# Changes to a minibinder against a *Sandaracinus amylolyticus* protein

The starting design is an 85-residue helical minibinder that rests its first and fourth helices against a largely loop-built, acidic surface. That surface belongs to the target, a peptidase C-terminal archaeal/bacterial domain-containing protein from *Sandaracinus amylolyticus*. All structures and changes in binding described here come from computation, not from measurement.

Target sequence: MMKIRSVVMALGCVGLAACSGGSDSASAAVTLSGPGFAATTLRGTAGGPQAGSALGGDCIGQFPTSAQHTVTVGAAIPMLRVLVNGGPEADTTLAVRRPDGTVVCNDDSGDPGNSLNPIVEIANAAPGQYQVYVGGYSTGDTWASYTLGFSEQAGQYPSQVVAAP

Starting binder sequence: QRHYSAEEKLSMIKVIKRFPQLAEKKEKEGLSEEELEKLVEELMEKYGVSKENIEVIREILEYLEGMSFEERIEEPHRIARAIAQ

Structure prediction before any mutation:
Amino acid sequence: MMKIRSVVMALGCVGLAACSGGSDSASAAVTLSGPGFAATTLRGTAGGPQAGSALGGDCIGQFPTSAQHTVTVGAAIPMLRVLVNGGPEADTTLAVRRPDGTVVCNDDSGDPGNSLNPIVEIANAAPGQYQVYVGGYSTGDTWASYTLGFSEQAGQYPSQVVAAP
Amino acid sequence: QRHYSAEEKLSMIKVIKRFPQLAEKKEKEGLSEEELEKLVEELMEKYGVSKENIEVIREILEYLEGMSFEERIEEPHRIARAIAQ
């Protein structure tokens, strides 16, 4: 048992809900209940040693070998948009594996704030688990920090996805 | 100044960012310039590059083809950012 008293971490570090002391930059599990889901953002670090071609689909760039995020969809969503804000300088790329194992990729969104940040659109998103991989297009040394968001609205762009206060 | 629609910008960006893979394929497989040009035409068709933009893309790809292996990733990124603006 660590120095419980002095560290104070024993009580305040994570609220004991998870009893995990590690930094969970990716939530272990995130649930989108269905249409009208509550706004949710996640954070992570883009990139890894896996070429996008290994994921399938039209994936370019370098990705982690395992998904940064697992997202559970509780009820079918007519249009699910997954958005990555890697900031104004990064060229992040996005791969989403659907519950049936097929992968959708995108590397650019047309966002007026930075069109090189991606959106993946999934029409008629089925309930189940989705795996989200965030990669980088430029050299693997550009490990950009990102904020991941979810939307049902066509007018939302990656540059509008910010971490909760 | 020529103004590209958002759709035109995206199609151009998609081609430019995928060109390094084609250039690498040419080097590894010993393809001719004609064979590379055919692959580029297929790529432009796949992403819906409009006829008006073909020549500007060819100029960009010719510029990229002259680059070293290491530069072929960073420079497409820079060009894609410039087009996106």

From the binder's first helix, Lys14, Lys17 and Arg18 form salt bridges with the target's Asp107, and Lys17 also reaches Asp91 and Asp108. Leu10 and Ile13 add nonpolar packing. On the second helix, Tyr47 hydrogen-bonds to the target's Asp58. On the fourth, Glu74 holds the target's Thr139, Pro76 and His77 lean on its Tyr137, and Arg81 lies against its Glu89 and Leu116.

Each round alters the incumbent, the best design so far. Changes are carried forward only when the variant replaces it.

## Round 1: R81F

R81F gives a better predicted binder and becomes the incumbent. Arg81, on the fourth helix, hydrogen-bonds to the backbone of the target's Pro88 and packs against Glu89 and Leu116. Phenylalanine gives up the bond but keeps the packing. A nonpolar ring probably suits the leucine well enough to outweigh that loss.

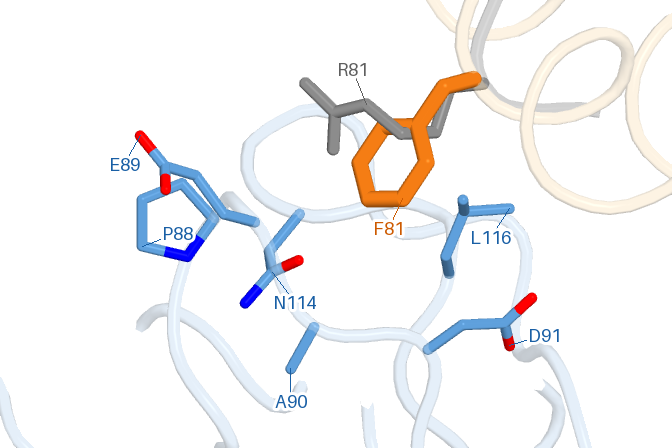
R81F near the target's Pro88, Glu89 and Leu116, with the old side chain in gray, the new one in orange and target residues in blue. Here and below, any dashes link polar atoms that lie close in one sampled model; a bond that most other predictions lack is treated as absent in the text.

## Round 2: E74R/F81N

With E74R/F81N, the modelled interface deteriorates sharply. Glu74 hydrogen-bonds to both the backbone and side chain of the target's Thr139, whereas arginine only grazes it. The short, polar Asn81 likewise loses the ring's packing. Elsewhere, binder Gln21 gains a backbone partner in the target's Cys59, but binder Lys14 loses its salt bridge. Either change could be responsible.

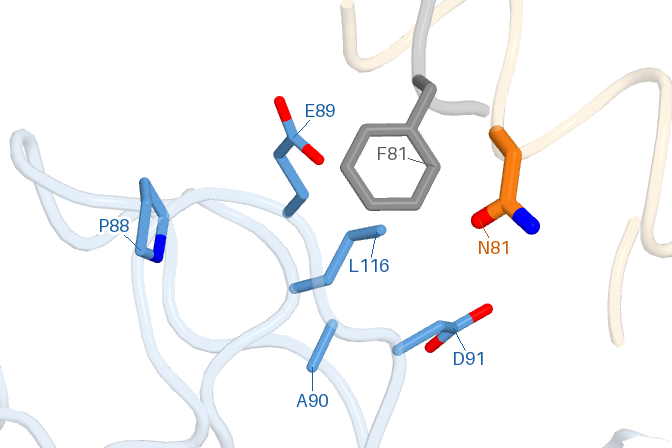
F81N beside the target's Glu89, Asp91 and Leu116.

## Round 3: L10Y/F81Q

L10Y/F81Q comes out behind in the prediction. On the first helix, Leu10 packs against the target's Asp108 and Ser109, and tyrosine keeps only Asp108. Gln81 hydrogen-bonds to the backbone of the target's Glu89 but leaves Leu116. The new bond apparently does not repay the packing lost across the two sites.

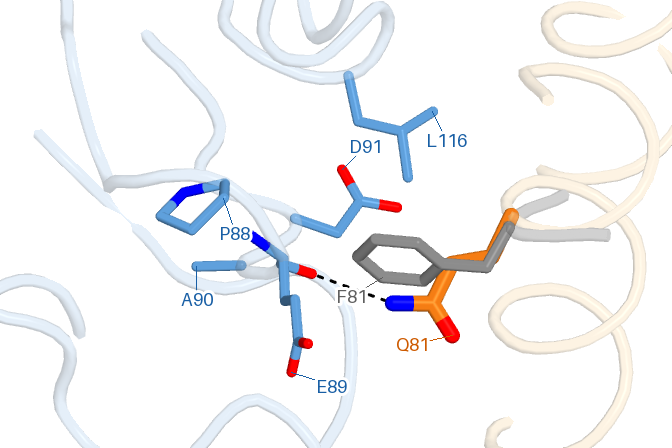
F81Q beside the target's Glu89 and Leu116.

## Round 4: H77R/F81R

H77R/F81R finishes about level in the prediction, so the incumbent stays. Arginine at 77 trades histidine's hydrogen bond to the target's Asp91 for a salt bridge with Asp141, and both new arginines bond to the backbone of its Glu89. Meanwhile, binder positions 13 and 81 lose their packing on the target's Leu116. Polar gains and packing losses may roughly cancel.

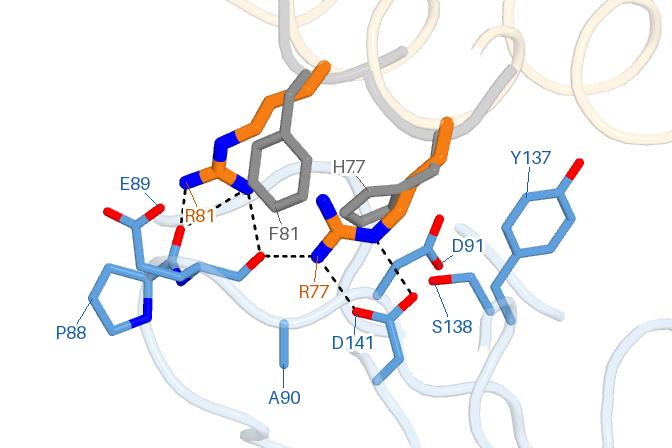
H77R/F81R among the target's Glu89, Asp91, Tyr137 and Asp141.

## Round 5: K17I/P76L

K17I/P76L is a far poorer predicted binder. Lys17 sits at the heart of the interface, pairing with the target's Asp91, Asp107 and Asp108, while Pro76 packs on its Tyr137. The variant cannot be placed reliably, so its contacts are unknown. Removing a positive charge from an acidic cluster is a plausible cause, though Leu76 may contribute.

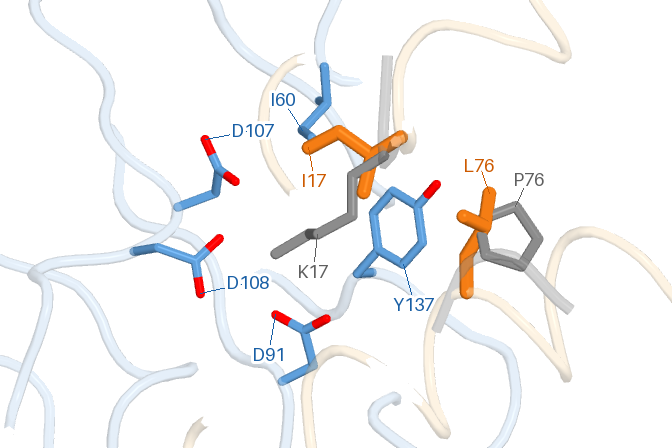
K17I/P76L laid onto the earlier design's pose, with the target's Asp91, Asp107, Asp108 and Tyr137.

## Round 6: P20N

P20N falls far behind in the prediction. Pro20, in the first helix, only brushes the target's Tyr137, yet with asparagine no dependable arrangement of the complex emerges. The contacts do not explain this. Proline restricts the backbone, so it may help shape the helix just beyond the binder's Lys17 and Arg18.

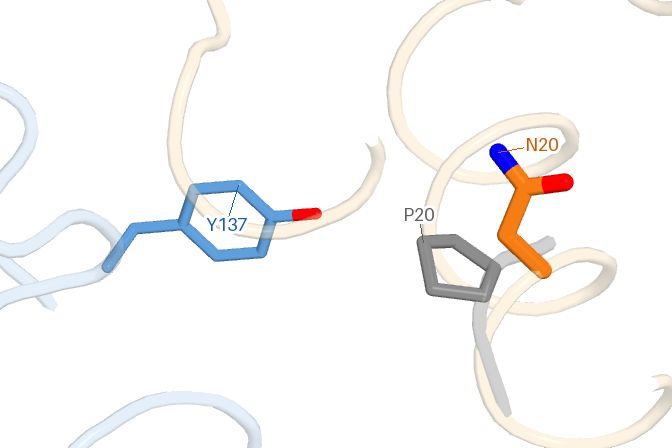
P20N laid onto the earlier design's pose, near the target's Tyr137.

## Round 7: E74K/H77Y

The modelled interface deteriorates badly with E74K/H77Y, and the binder's placement becomes uncertain. Lysine cannot accept hydrogen bonds from the target's Thr139 as Glu74 can. Tyrosine brings a larger ring to the spot where His77 fits against the target's Asp91, Tyr137 and Ser138. Lost bonding and crowding are both possible, and this pair cannot separate them.

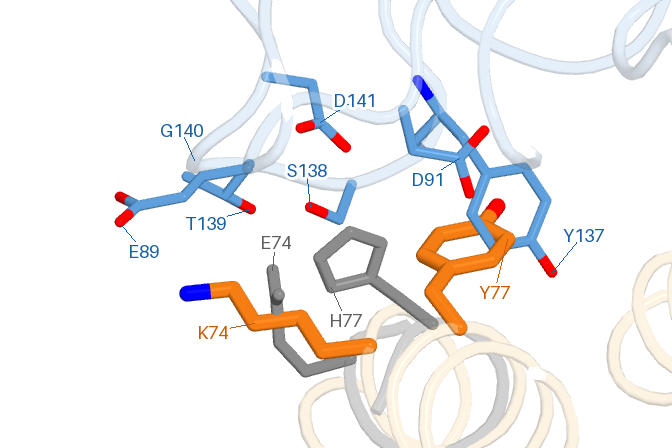
E74K/H77Y laid onto the earlier design's pose, with the target's Asp91, Tyr137, Ser138 and Thr139.

## Round 8: K17R/H77K

K17R/H77K yields a much poorer predicted binder, with no trustworthy pose. Arginine preserves the charge of Lys17, but its broad, flat end may fit differently among the target's aspartates. Lys77 removes the ring that meets the target's Asp91 and Tyr137. Whichever matters more, positive charge alone appears insufficient on this acidic surface.

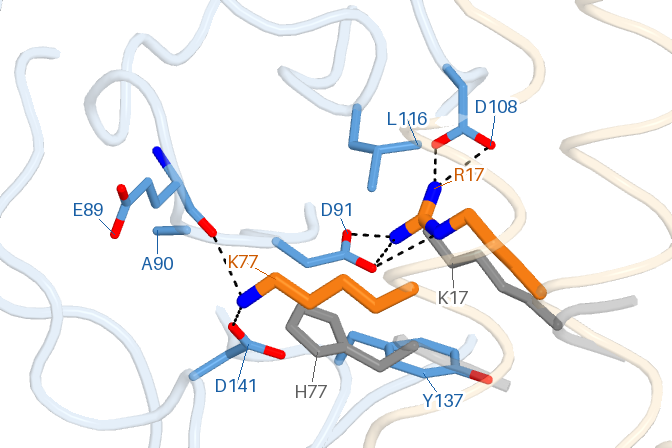
K17R/H77K near the target's Asp91, Asp108 and Tyr137.

## Round 9: R18W/E74L

R18W/E74L comes out far behind in the prediction. In the incumbent, Arg18 bridges the target's Asp58 and Asp107 while lying on Ile60, and Glu74 holds its Thr139. Neither tryptophan nor leucine can reproduce these charged interactions. The variant has no convincing position on the target, perhaps because both helices lose an anchor at once.

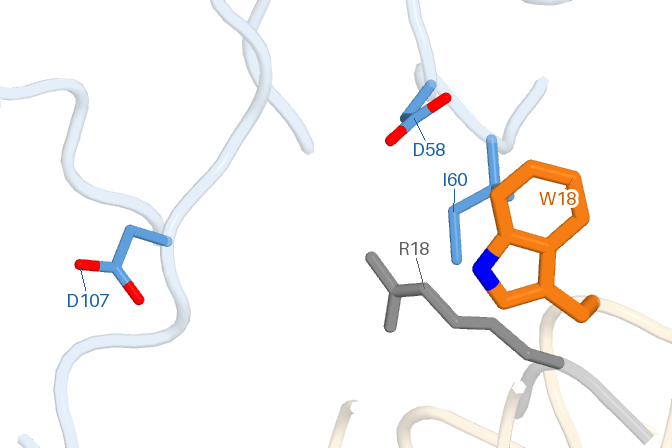
R18W beside the target's Asp58, Ile60 and Asp107.

## Round 10: L10S/P76T

The modelled interface improves with L10S/P76T, the new incumbent. Where Leu10 only packs, serine hydrogen-bonds to the target's Asp108, a natural partner for a hydroxyl. Thr76 keeps proline's packing on the target's Tyr137.

Nearby contacts rearrange. The salt bridge to the target's Asp108 passes from binder Lys17 to Lys14, Lys17 and Arg18 gain bonds to the target's backbone, and His77 loses its bond to the target's Asp91. The credit belongs to the pair.

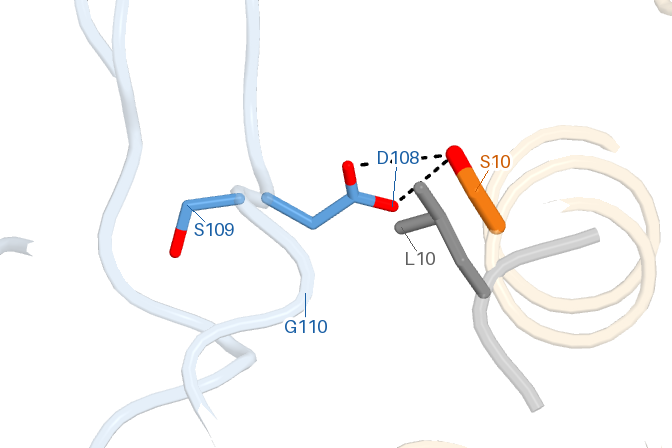
L10S beside the target's Asp108, Ser109 and Gly110.

## Round 11: H77S/F81H

H77S/F81H comes out ahead in the prediction and takes over as incumbent. His77, by now only packing on the target's Asp91 and Ser138, gives way to a serine that rests on Tyr137. His81 keeps a ring against the target's Leu116 and adds a hydrogen bond to the Glu89 backbone.

Binder Thr76 switches from packing on the target's Tyr137 to hydrogen-bonding with it, and binder Ala84 reaches Leu116. Together the changes may let the fourth helix settle more snugly.

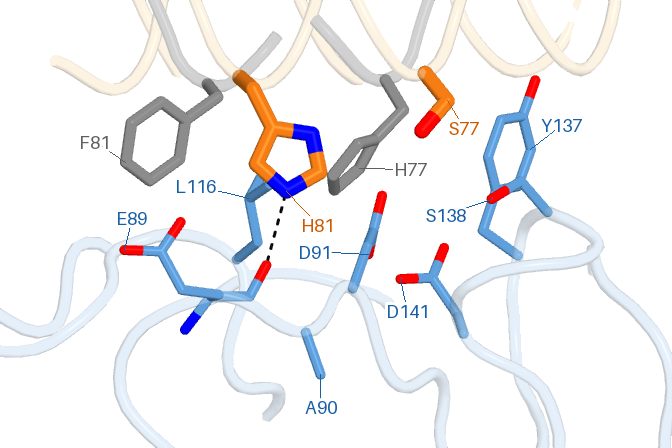
H77S/F81H with the target's Glu89, Asp91, Leu116 and Tyr137.

## Round 12: R18W/E74S

R18W/E74S makes a far poorer predicted binder. Trp18 packs on the target's Asp58 and Ile60 but has none of arginine's salt bridges. Ser74, probably too short, loses Thr139 and finds no lasting partner on the target. Binder Tyr47 and Thr76 also lose their hydrogen bonds. As in round 9, the effects of positions 18 and 74 are entangled.

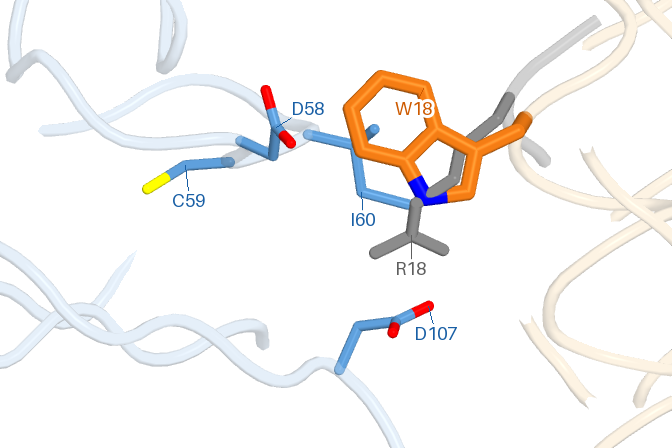
R18W against the target's Asp58, Cys59, Ile60 and Asp107.

## Round 13: R18K

R18K alone makes the modelled interface deteriorate severely. Lysine still packs on the target's Ile60 but no longer pairs with Asp58 or Asp107. Binder Ser10, Lys14 and Lys17 lose hydrogen bonds too, despite some new packing elsewhere. Since charge is conserved, the likely difference is arginine's reach and its guanidinium group, which can serve several acceptors at once.

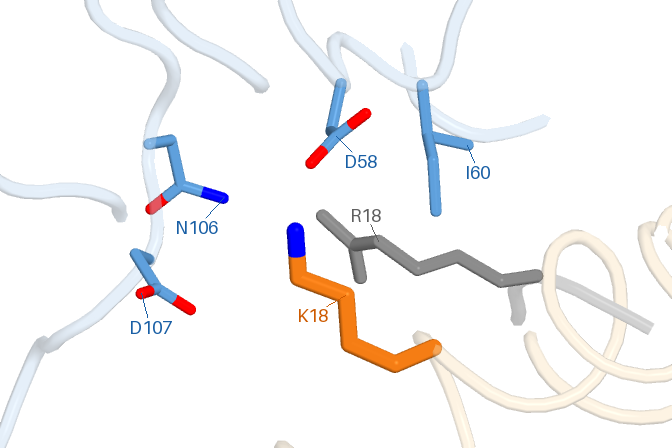
R18K among the target's Asp58, Ile60, Asn106 and Asp107.

## Round 14: K46H

K46H is a poorer predicted binder. In the incumbent, Lys46 extends from the second helix to form a salt bridge with the target's Asp58. Histidine, shorter and mostly uncharged at neutral pH, makes no persistent contact. The missing ion pair is the simplest explanation.

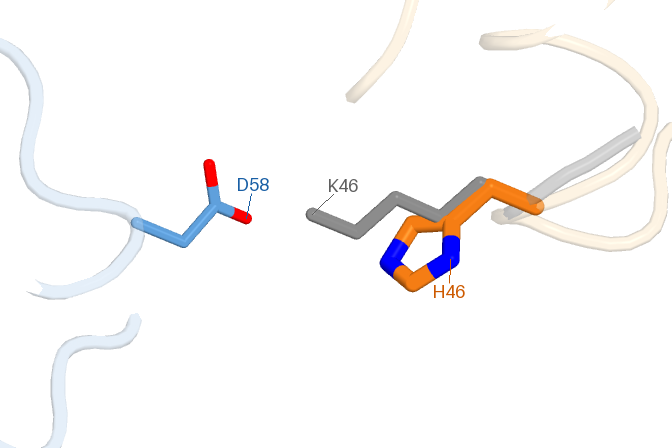
K46H near the target's Asp58.

## Round 15: L36F

L36F leaves the prediction essentially unchanged and is not carried forward. Position 36 lies on the binder's second helix, and neither leucine nor phenylalanine steadily touches the target. Exchanging one hydrophobic side chain for another seems to be tolerated this far from the interface.

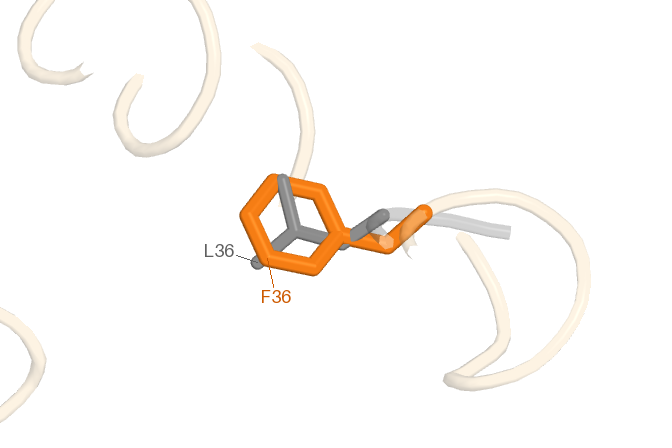
L36F, with no target residue close enough to be drawn.

## Round 16: I73Q

With I73Q, the design lands far behind in the prediction. Ile73, on the fourth helix, packs against the target's Tyr137 and Ser138, which glutamine merely skims. Binder Glu74 then loses its hold on the target's Thr139, and Thr76 slips from bonding with Tyr137 to packing. The branched, nonpolar side chain probably seats this stretch so that its polar neighbors can engage.

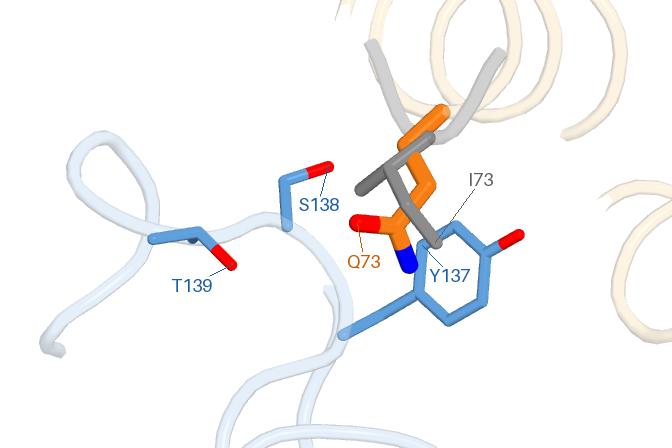
I73Q beside the target's Tyr137, Ser138 and Thr139.

## Round 17: I13W/A80P

The modelled interface deteriorates greatly under I13W/A80P. Ile13 packs on the target's Leu116 and Ala80 lightly touches it, but neither replacement keeps a stable contact. The binder shifts, and its Ser10, Lys14 and Lys17 lose hydrogen bonds. Tryptophan may be too bulky, proline may distort the fourth helix, or both.

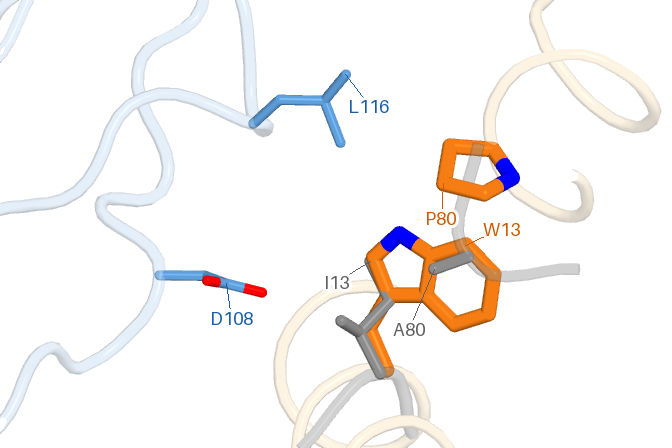
I13W/A80P near the target's Asp108 and Leu116.

## Round 18: A80L

A80L produces a much poorer predicted binder. Although larger than alanine, leucine only grazes the target's Asp91, Leu116 and Tyr137. Across the interface, binder Arg18 and Lys46 lose their salt bridges to the target's Asp58. The extra bulk may nudge the binder out of register, though the local contacts do not establish this.

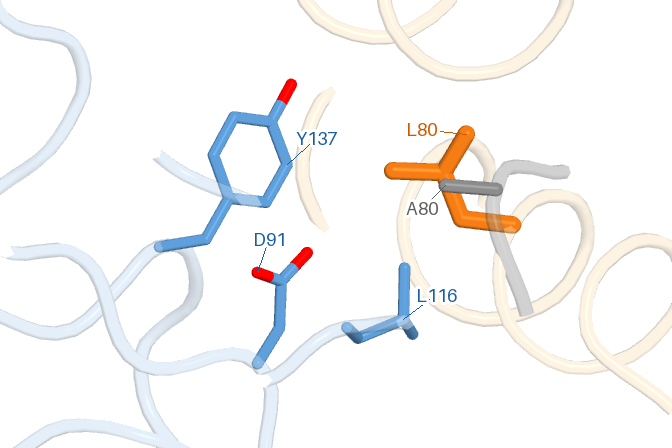
A80L among the target's Asp91, Leu116 and Tyr137.

## The resulting design

The best design overall is the incumbent from round 11, which differs from the start by L10S/P76T/H77S/R81H. It is a far better predicted binder than the starting design, and its interface is modelled with confidence.

Final binder sequence: QRHYSAEEKSSMIKVIKRFPQLAEKKEKEGLSEEELEKLVEELMEKYGVSKENIEVIREILEYLEGMSFEERIEETSRIAHAIAQ

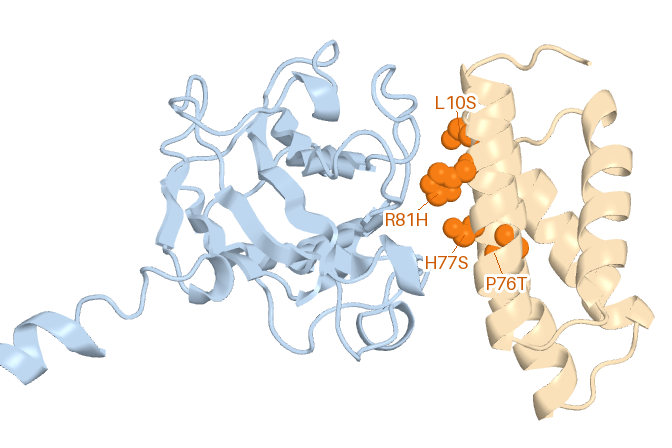
The whole final complex, with the target in pale blue, the binder in pale orange and the side chains that differ from the start as orange spheres.

## What this target wants from a binder

The predictions favor precisely placed positive charges facing the target's Asp58, Asp91, Asp107 and Asp108. The binder supplies them through Lys14, Lys17, Arg18 and Lys46, supported by hydroxyls at Ser10 and Tyr47. The evidence is clearest for arginine at 18, where even lysine fares far worse, and for lysine at 46.

Along the target's Tyr137 to Thr139 stretch, the favored arrangement is a nonpolar Ile73, a hydrogen-bond-accepting Glu74 and small hydroxyl side chains at 76 and 77. The last three were only changed alongside other positions, so their individual weights remain uncertain. Around the target's Leu116, the predictions favor keeping binder Ile13, a small Ala80 and a ring at 81, where histidine can also bond to the target's backbone.

They argue against trading the charged anchors for hydrophobic bulk, treating lysine and arginine as interchangeable, or enlarging position 80. They also favor retaining the binder's Pro20, which matters far more than its slight contact suggests.